The starting design is a nanobody that lies against a largely helical face of its target, a YidB family protein from Pseudomonadota, touching it mainly through its three CDR loops.

Target sequence: MGLFDGLAGQMIGKILEQQGGTVGRLFAVAQDLVQQNGGLAGLLKKFQEAGFDEQVTSWLGDGENLPITQEQVLATIGQGPIADLAEKFGLSSEEISSGLAQWLPEAVNHLSENGKLID

Starting nanobody: QVQLQESGGGLVQPGGSLRLSCAASGSIRGINLMGWYRQTPGNQRELVATIMLEGFTDYADSLKGRFTISRENAENTVYLQMNSLKPEDTAIYYCKYSALRLFGPATDYWGQGTQVTVSS

Co-folded model of the target and the binder:
């Protein structure tokens, strides 16, 4: 673990504490995941390739959002990357996987219009 | 550009209640985080409560149970219900609006602050 990694992590944690506690940290996790996967479309493609195309399509659409479980999120993203995010943002792996499972359908729906991402 | 209009502060006796409101207007976009922070002289602003999307809330641990943040659907107005107020709750309460972006930093807007004074 290099000096830059530790110092950067500490500064991110301070900023996120002032930005909104646990809810703000979970959004920052989502930002990091989106960035790691080349955009929101890339992250959604990862879920589609893991077998959750119906769920992703529903989130982008106007109907009811199909649920995804924290276990399915963990399987798609991977236990290692989730643990890395947990350490980086001061959350537990369960808070991240559970939070993403609750957030992704609604967040994707709010960021889409007419079946397309708008941000 | 987002403008924040805060209201509801004032003087109250210990044990009393106040309800703060913050209305956001201007260039309102999809996902945003709104909340309340408070500041006493000589200290940094501290989190009171935040809300993102309906049902996703966070509170300072010491205030949980006494303070409740809520948000109307269709409205960009958040409320902070403060019950069982104590003298240590005396502070300037600031509304914050964060326009969240998936790429890049959030854009933060702060209200001017509203004074809450709890004294016997």
């Amino acid at each position: 673990m290099g000096l830059f990694d530790g110092l950067a992590g500490q500064m991110i944690g301070k900023i996120l504490e002032q930005q909104g506690g646990t809810v703000g940290r979970l959004f920052a996790v989502a930002q990091d995941l989106v960035q790691q996967n080349g955009g929101l479309a890339g992250l959604l493609k990862k879920f589609q390739e893991a077998g959750f195309d119906e769920q992703v399509t529903s989130w982008l659409g106007d109907g009811e959002n199909l649920p995804i479980t924290q276990e399915q999120v963990l399987a798609t993203i991977g236990q290692g990357p989730i643990a890395d995010l947990a350490e980086k943002f001061g959350l537990s792996s369960e808070e991240i996987s559970s939070g993403l499972a609750q957030w992704l359908p609604e967040a994707v729906n709010h960021l889409s219009e007419n079946g397309k991402l708008i941000d | 550009q987002v403008q924040l209009q805060e209201s509801g502060g004032g003087l109250v006796q210990p044990g009393g209640s106040l309800r703060l409101s913050c209305a956001a207007s201007g260039s309102i976009r999809g996902i945003n985080l709104m909340g309340w922070y408070r500041q006493t002289p000589g200290n940094q602003r501290e989190l009171v409560a935040t809300i993102m999307l309906e049902g996703f809330t966070d509170y300072a641990d010491s205030l949980k149970g006494r303070f409740t943040i809520s948000r109307e659907n269709a409205e960009n107005t958040v409320y902070l219900q403060m019950n069982s107020l104590k003298p240590e709750d005396t502070a300037i309460y600031y509304c914050k609006y964060s326009a969240l972006r998936l790429f890049g930093p959030a854009t933060d807007y702060w209200g001017q602050g509203t004074q809450v004074t709890v004294s016997s």

Residues are numbered sequentially along each chain, not by an antibody scheme. All structures and changes in binding described here come from computation, not experiment.

In CDR1, binder Arg29 forms a salt bridge with target Asp119, and binder Ile31 rests on target Ala107 and Leu111. CDR2 stretches from the target's Gly20–Phe27 segment to its helix bearing Gln102, Trp103, Glu106 and His110. CDR3 lays Leu100, Leu102 and Phe103 over a hydrophobic patch formed by target Phe27, Val34, Leu40 and Leu111. Each round is compared with the parent sequence, the best design up to that point.

Round 1 makes the substitutions D58F/S98H. Binder Asp58 lies against target Gly21, Thr22 and Val23 and hydrogen-bonds to the Thr22 backbone, while binder Ser98 only grazes target Gln19. Predicted affinity decreases, and no reliable pose emerges. Phenylalanine cannot make the aspartate's hydrogen bond, a plausible cause, although His98 may share the blame.

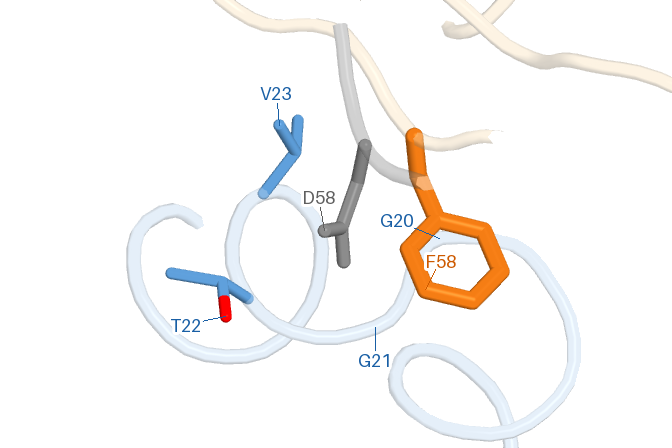
D58F beside target Gly20 to Val23, with the old side chain gray, the new one orange and target residues blue. Only one of the repeated predictions is pictured each time, with dashes for its possible hydrogen bonds; a bond that most other predictions lack is treated as absent in the text.

Round 2 tries F56V, in CDR2, where the phenylalanine rests on target Gln102 and Trp103. The variant scores below the parent sequence. Its placement is uncertain, but valine is probably too short to cover the surface that the ring does.

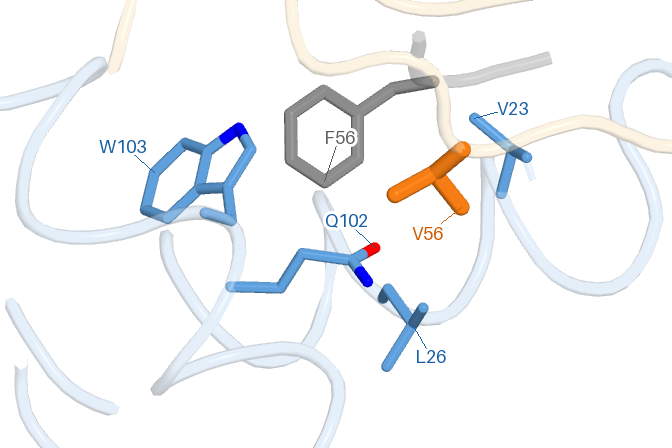
F56V with target Val23, Leu26, Gln102 and Trp103.

In round 3, D58I alone replaces the aspartate that bonds to the target's Thr22 backbone. Predicted binding is reduced, with no dependable pose. Both hydrophobic replacements have now fared poorly, suggesting that this stretch of exposed backbone needs a hydrogen-bond acceptor.

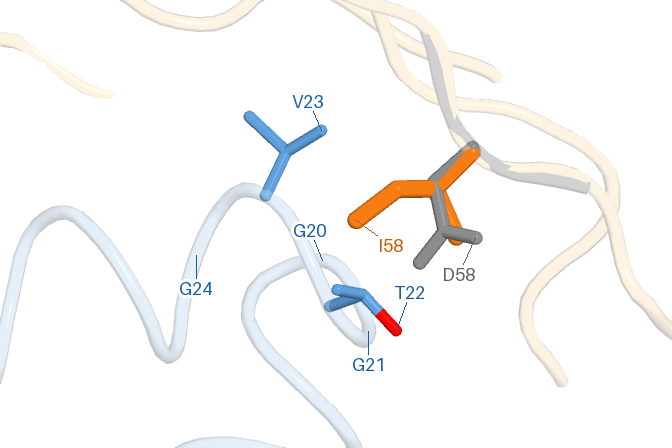
D58I, laid onto the earlier design's pose, near target Gly20 to Gly24.

Round 4 pairs F56W/L100P, changing the binder's ring on target Gln102 and Trp103 and its leucine on target Phe27. The modelled interface deteriorates, and the binder has no clear position. Tryptophan may be too bulky, or proline may distort CDR3; the two effects cannot be separated.

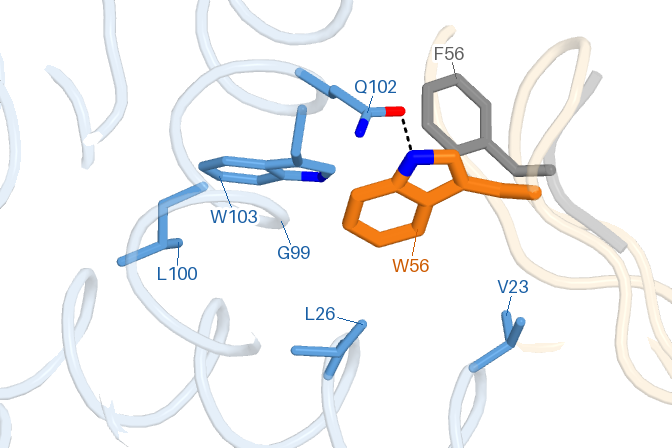
F56W among target Val23, Leu26, Gln102 and Trp103.

Round 5 introduces L53P at a CDR2 leucine that lies on target Glu106 and His110. Predicted affinity decreases. No trustworthy pose is available, but proline would shorten the side chain's reach and constrain the loop backbone.

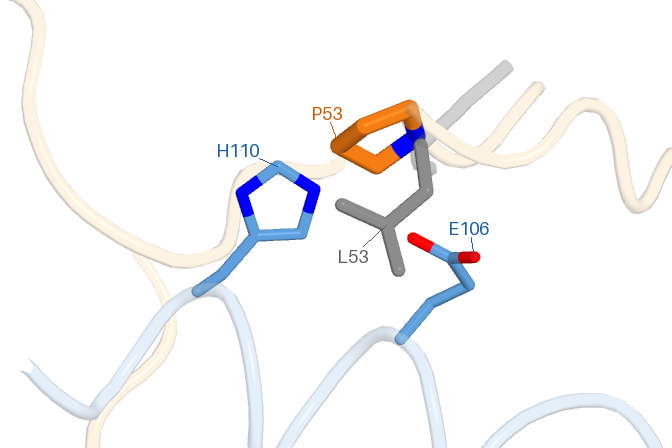
L53P opposite target Glu106 and His110.

Round 6 makes G55R, at a CDR2 glycine with no lasting target contact. Predicted affinity increases greatly. The new Arg55 forms a salt bridge with target Glu106, and this pairing of opposite charges probably explains the gain. Elsewhere, the binder's Gly30 backbone bonds to target His110 and its Phe56 reaches target Val23, while its Met52 leaves target Trp103. G55R joins the parent sequence.

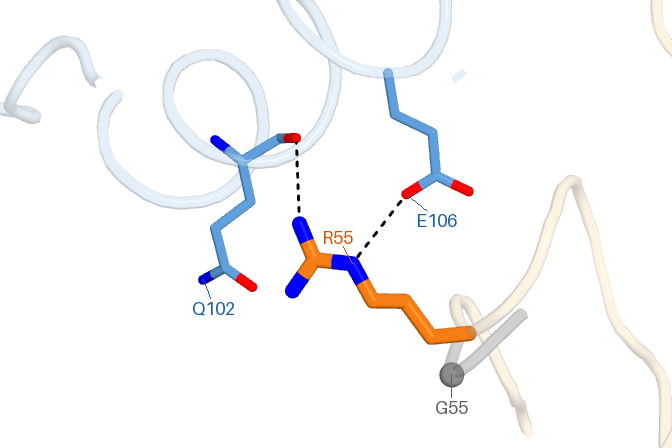
G55R with target Gln102 and Glu106.

Round 7 tests M52L/R55H. Binder Met52 sits on target Val23 and Phe27, and binder Arg55 holds the new salt bridge. This pair scores far below the parent sequence. His55 hardly reaches target Glu106, Leu52 trades target Phe27 for Trp103, and binder Leu102 loses target Val34. Histidine is shorter than arginine and mostly neutral, so the broken salt bridge is the likeliest cause, though Leu52 may contribute.

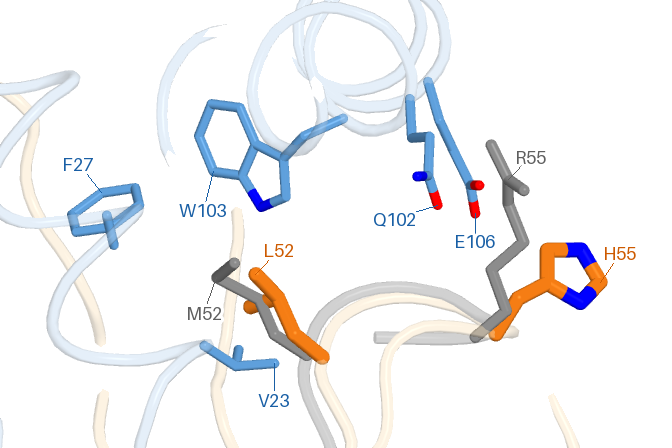
M52L/R55H with target Val23, Phe27, Trp103 and Glu106.

In round 8, D108E lengthens a CDR3 aspartate that just brushes target Gln18. Predicted binding is reduced. Binder Glu108 makes no persistent contact, and binder Met52 regains target Trp103. These small shifts do not explain the decline.

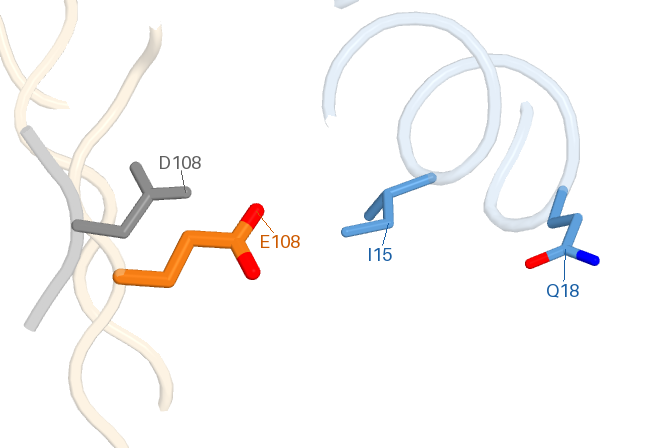
D108E near target Ile15 and Gln18.

Round 9 brings L53M, where the binder's leucine now touches target Glu106, Ala107 and His110. Predicted binding is essentially unchanged. Methionine keeps these contacts and adds target Trp103; the pose shifts, with binder Glu54 bonding to target His110 and binder Leu102 meeting target Leu111. A flexible hydrophobic chain of similar size seems an adequate stand-in, but the parent sequence keeps leucine.

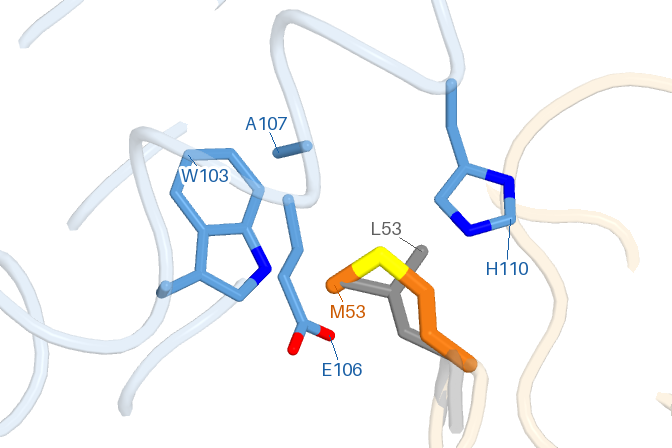
L53M against target Trp103, Glu106, Ala107 and His110.

Round 10 combines L33I/D108N. Binder Leu33 skims target Gln19 and Val23, and binder Asp108 skims target Gln18. The modelled interface deteriorates. Ile33 settles on target Val23, Asn108 has no stable partner, and binder Met52 picks up target Trp103. However, binder Leu53 loses target Ala107 and binder Phe56 loses target Val23. Looser CDR2 packing may be the cost, but it cannot be assigned to either substitution.

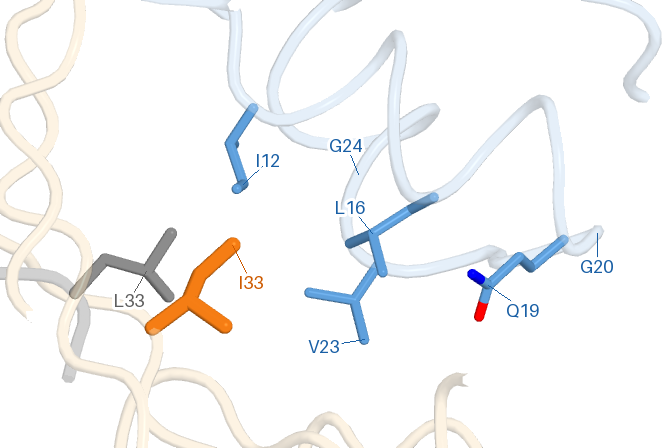
L33I near target Gln19, Gly20, Val23 and Gly24.

Round 11 alters CDR3 with L100V/G104Q. The leucine rests on target Phe27, and the glycine's backbone hydrogen-bonds to target Gln31. Predicted affinity decreases. In a shifted pose, Val100 still meets target Phe27, but Gln104 merely grazes target Gln35. Binder Arg101 loses its own backbone bond to target Gln31, and binder Leu102 leaves target Phe27 and touches Asp119. The loop probably needs its original shape to present these groups, and either change could disturb it.

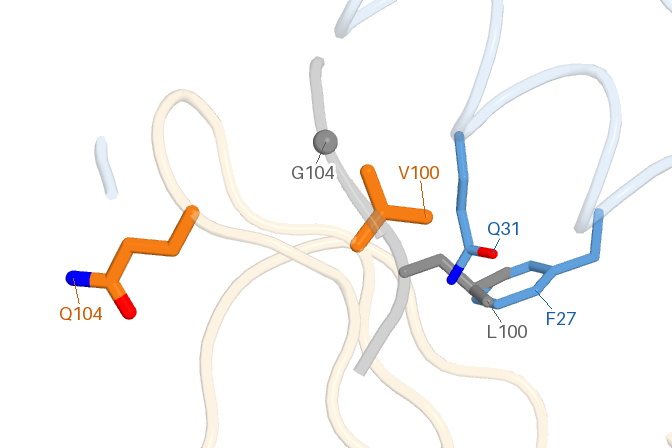
L100V/G104Q with target Phe27 and Gln31, the old binder laid onto the new pose.

Round 12 makes L53Q, putting an amide in place of the leucine on target Glu106, Ala107 and His110. Predicted binding is sharply reduced, and the pose becomes indeterminate. Glutamine is close in size to the tolerated methionine, so polarity is the probable problem.

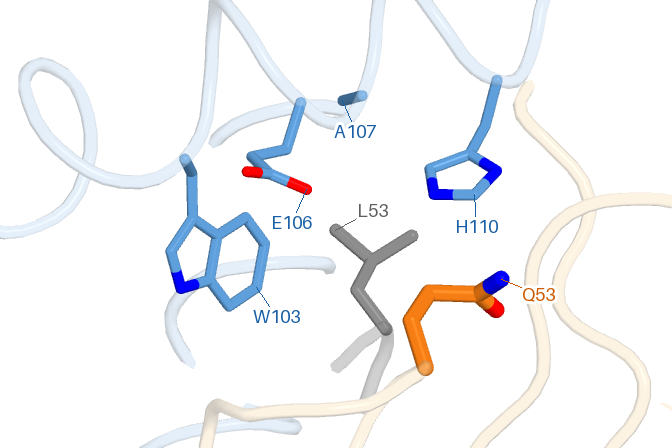
L53Q facing target Trp103, Glu106, Ala107 and His110.

In round 13, L33I/L53N changes that same leucine together with binder Leu33, which lightly touches target Gln19 and Val23. The design scores far below the parent sequence and cannot be placed reliably. A second poor result for an amide at position 53 fits a need for hydrophobic packing, although Ile33 is a confounding change.

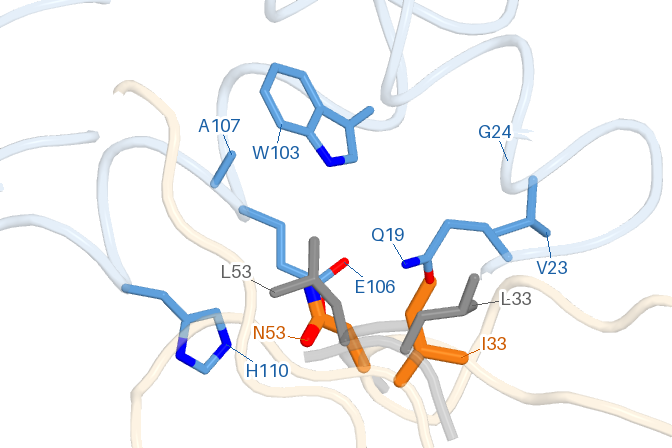
L33I/L53N with target Gln19, Val23, Glu106, Ala107 and His110.

Round 14 tries G30Y/F56V. The binder's Gly30 backbone bonds to target His110, and its Phe56 now spans target Val23, Leu26, Gln102 and Trp103. Predicted affinity decreases steeply, leaving no credible pose. Val56 was already unfavorable alone, and a tyrosine may additionally crowd CDR1 where it approaches the helix.

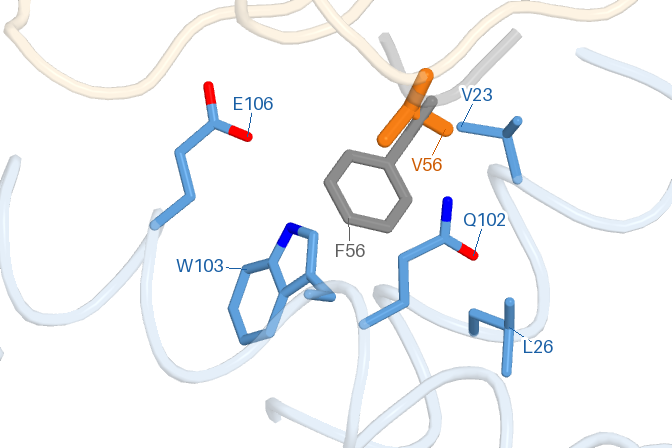
F56V with target Val23, Leu26, Gln102, Trp103 and Glu106.

Round 15 tests I31M/F56I. Binder Ile31 lies on target Ala107 and Leu111, and binder Phe56 has the partners just described. The modelled interface deteriorates. Met31 adds target Phe27, but Ile56 no longer reaches target Leu26, and binder Asp58 loses its contact with target Gly21 and a bond to the Val23 backbone. As with valine, a branched aliphatic chain seems a poor replacement for the ring, though Met31 is not tested separately.

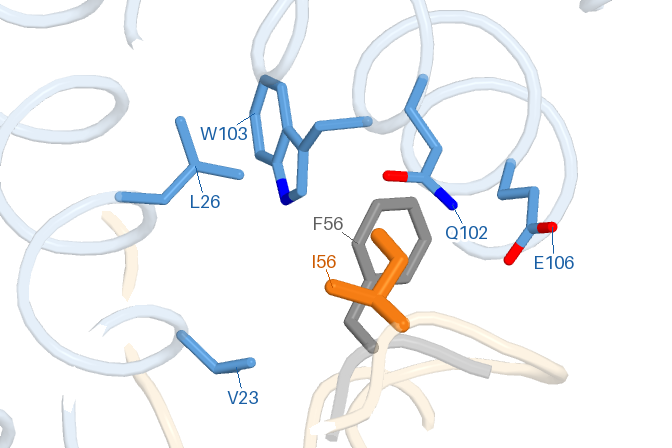
F56I beside target Val23, Leu26, Gln102 and Trp103.

Round 16 makes I28R/A106S, at CDR1 and CDR3 positions that have no regular contact with the target. Predicted binding is improved. Neither new side chain finds a lasting partner, but the pose shifts: binder Arg29 now hydrogen-bonds to the side chain and backbone of target Asn109 and leans on His110. The benefit is probably indirect, and which substitution supplies it is unknown. Both enter the parent sequence.

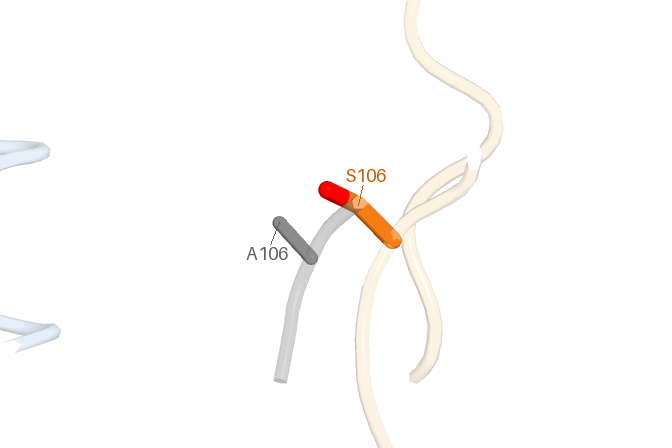
A106S on the binder, with no target residue close enough to draw.

Round 17 introduces L53Y/L100I. Binder Leu53 at this point contacts target Trp103, Glu106, Ala107 and His110, and binder Leu100 contacts target Phe27. The modelled interface deteriorates badly, with no well-defined pose. Tyrosine may be too large and rigid for a site that accepts leucine and methionine, while isoleucine's branching could also disturb CDR3.

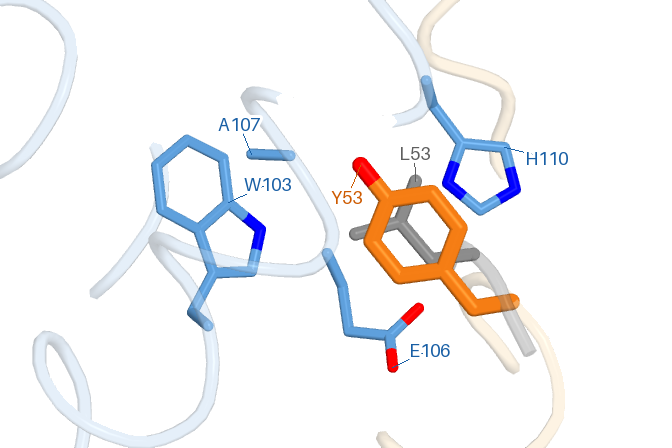
L53Y against target Trp103, Glu106, Ala107 and His110.

Round 18 pairs A99Y/D108E, two CDR3 positions with no consistent target contact in the parent sequence. Predicted affinity increases. Neither new residue settles on the target, though binder Asp58 gains a hydrogen bond to the target's Gly24 backbone. The contacts do little to explain the result. D108E alone was unfavorable in an earlier parent sequence, so the gain may come from Tyr99, the combination or the changed background. Both substitutions are kept.

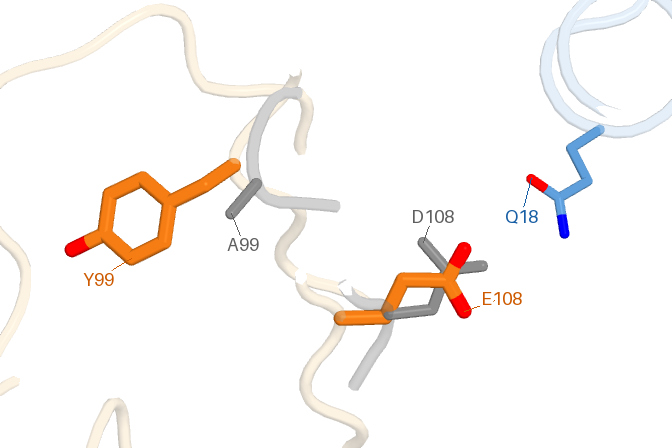
A99Y/D108E with target Gln18.

The best design overall carries I28R/G55R/A99Y/A106S/D108E. It scores far above the starting design, and its interface is predicted with confidence.

Final nanobody: QVQLQESGGGLVQPGGSLRLSCAASGSRRGINLMGWYRQTPGNQRELVATIMLERFTDYADSLKGRFTISRENAENTVYLQMNSLKPEDTAIYYCKYSYLRLFGPSTEYWGQGTQVTVSS

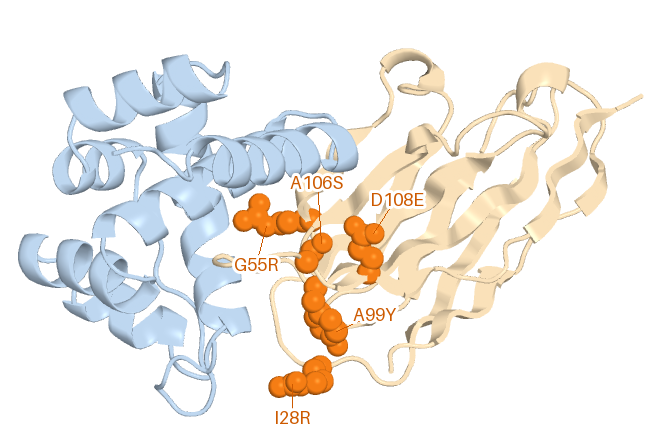
The final complex, with the target pale blue, the binder pale orange and the side chains that differ from the start as orange spheres.

Against this target, the predictions favor hydrophobic packing bordered by a few well-placed polar groups, with CDR2 giving the clearest lessons. Binder position 55 is best served by arginine, long and positive enough to pair with target Glu106. Position 53 suits leucine or methionine against target Glu106, Ala107 and His110. Position 56 favors phenylalanine across target Val23, Gln102 and Trp103, and position 58 favors aspartate, which accepts hydrogen bonds from the target backbone at Thr22 to Gly24.

The rest of the modelled interface is less well tested. Binder Ile31 and Met52 cover target Phe27 and Trp103, while binder Arg29 and Gly30 hydrogen-bond around target Asn109 and His110. In CDR3, Leu100, Leu102 and Phe103 cover the patch around target Phe27 and Val34, with the binder's Arg101 backbone bonded to target Gln31.

The predictions argue against proline or glutamine at binder position 53, valine at 56 and isoleucine at 58. Paired substitutions also cast doubt on asparagine or tyrosine at 53, histidine at 55, tryptophan or isoleucine at 56, phenylalanine at 58, and replacing Gly30, Leu100 or Gly104. Positions outside the contact surface can raise predicted affinity too, but their effects appear indirect and need checking in each new sequence.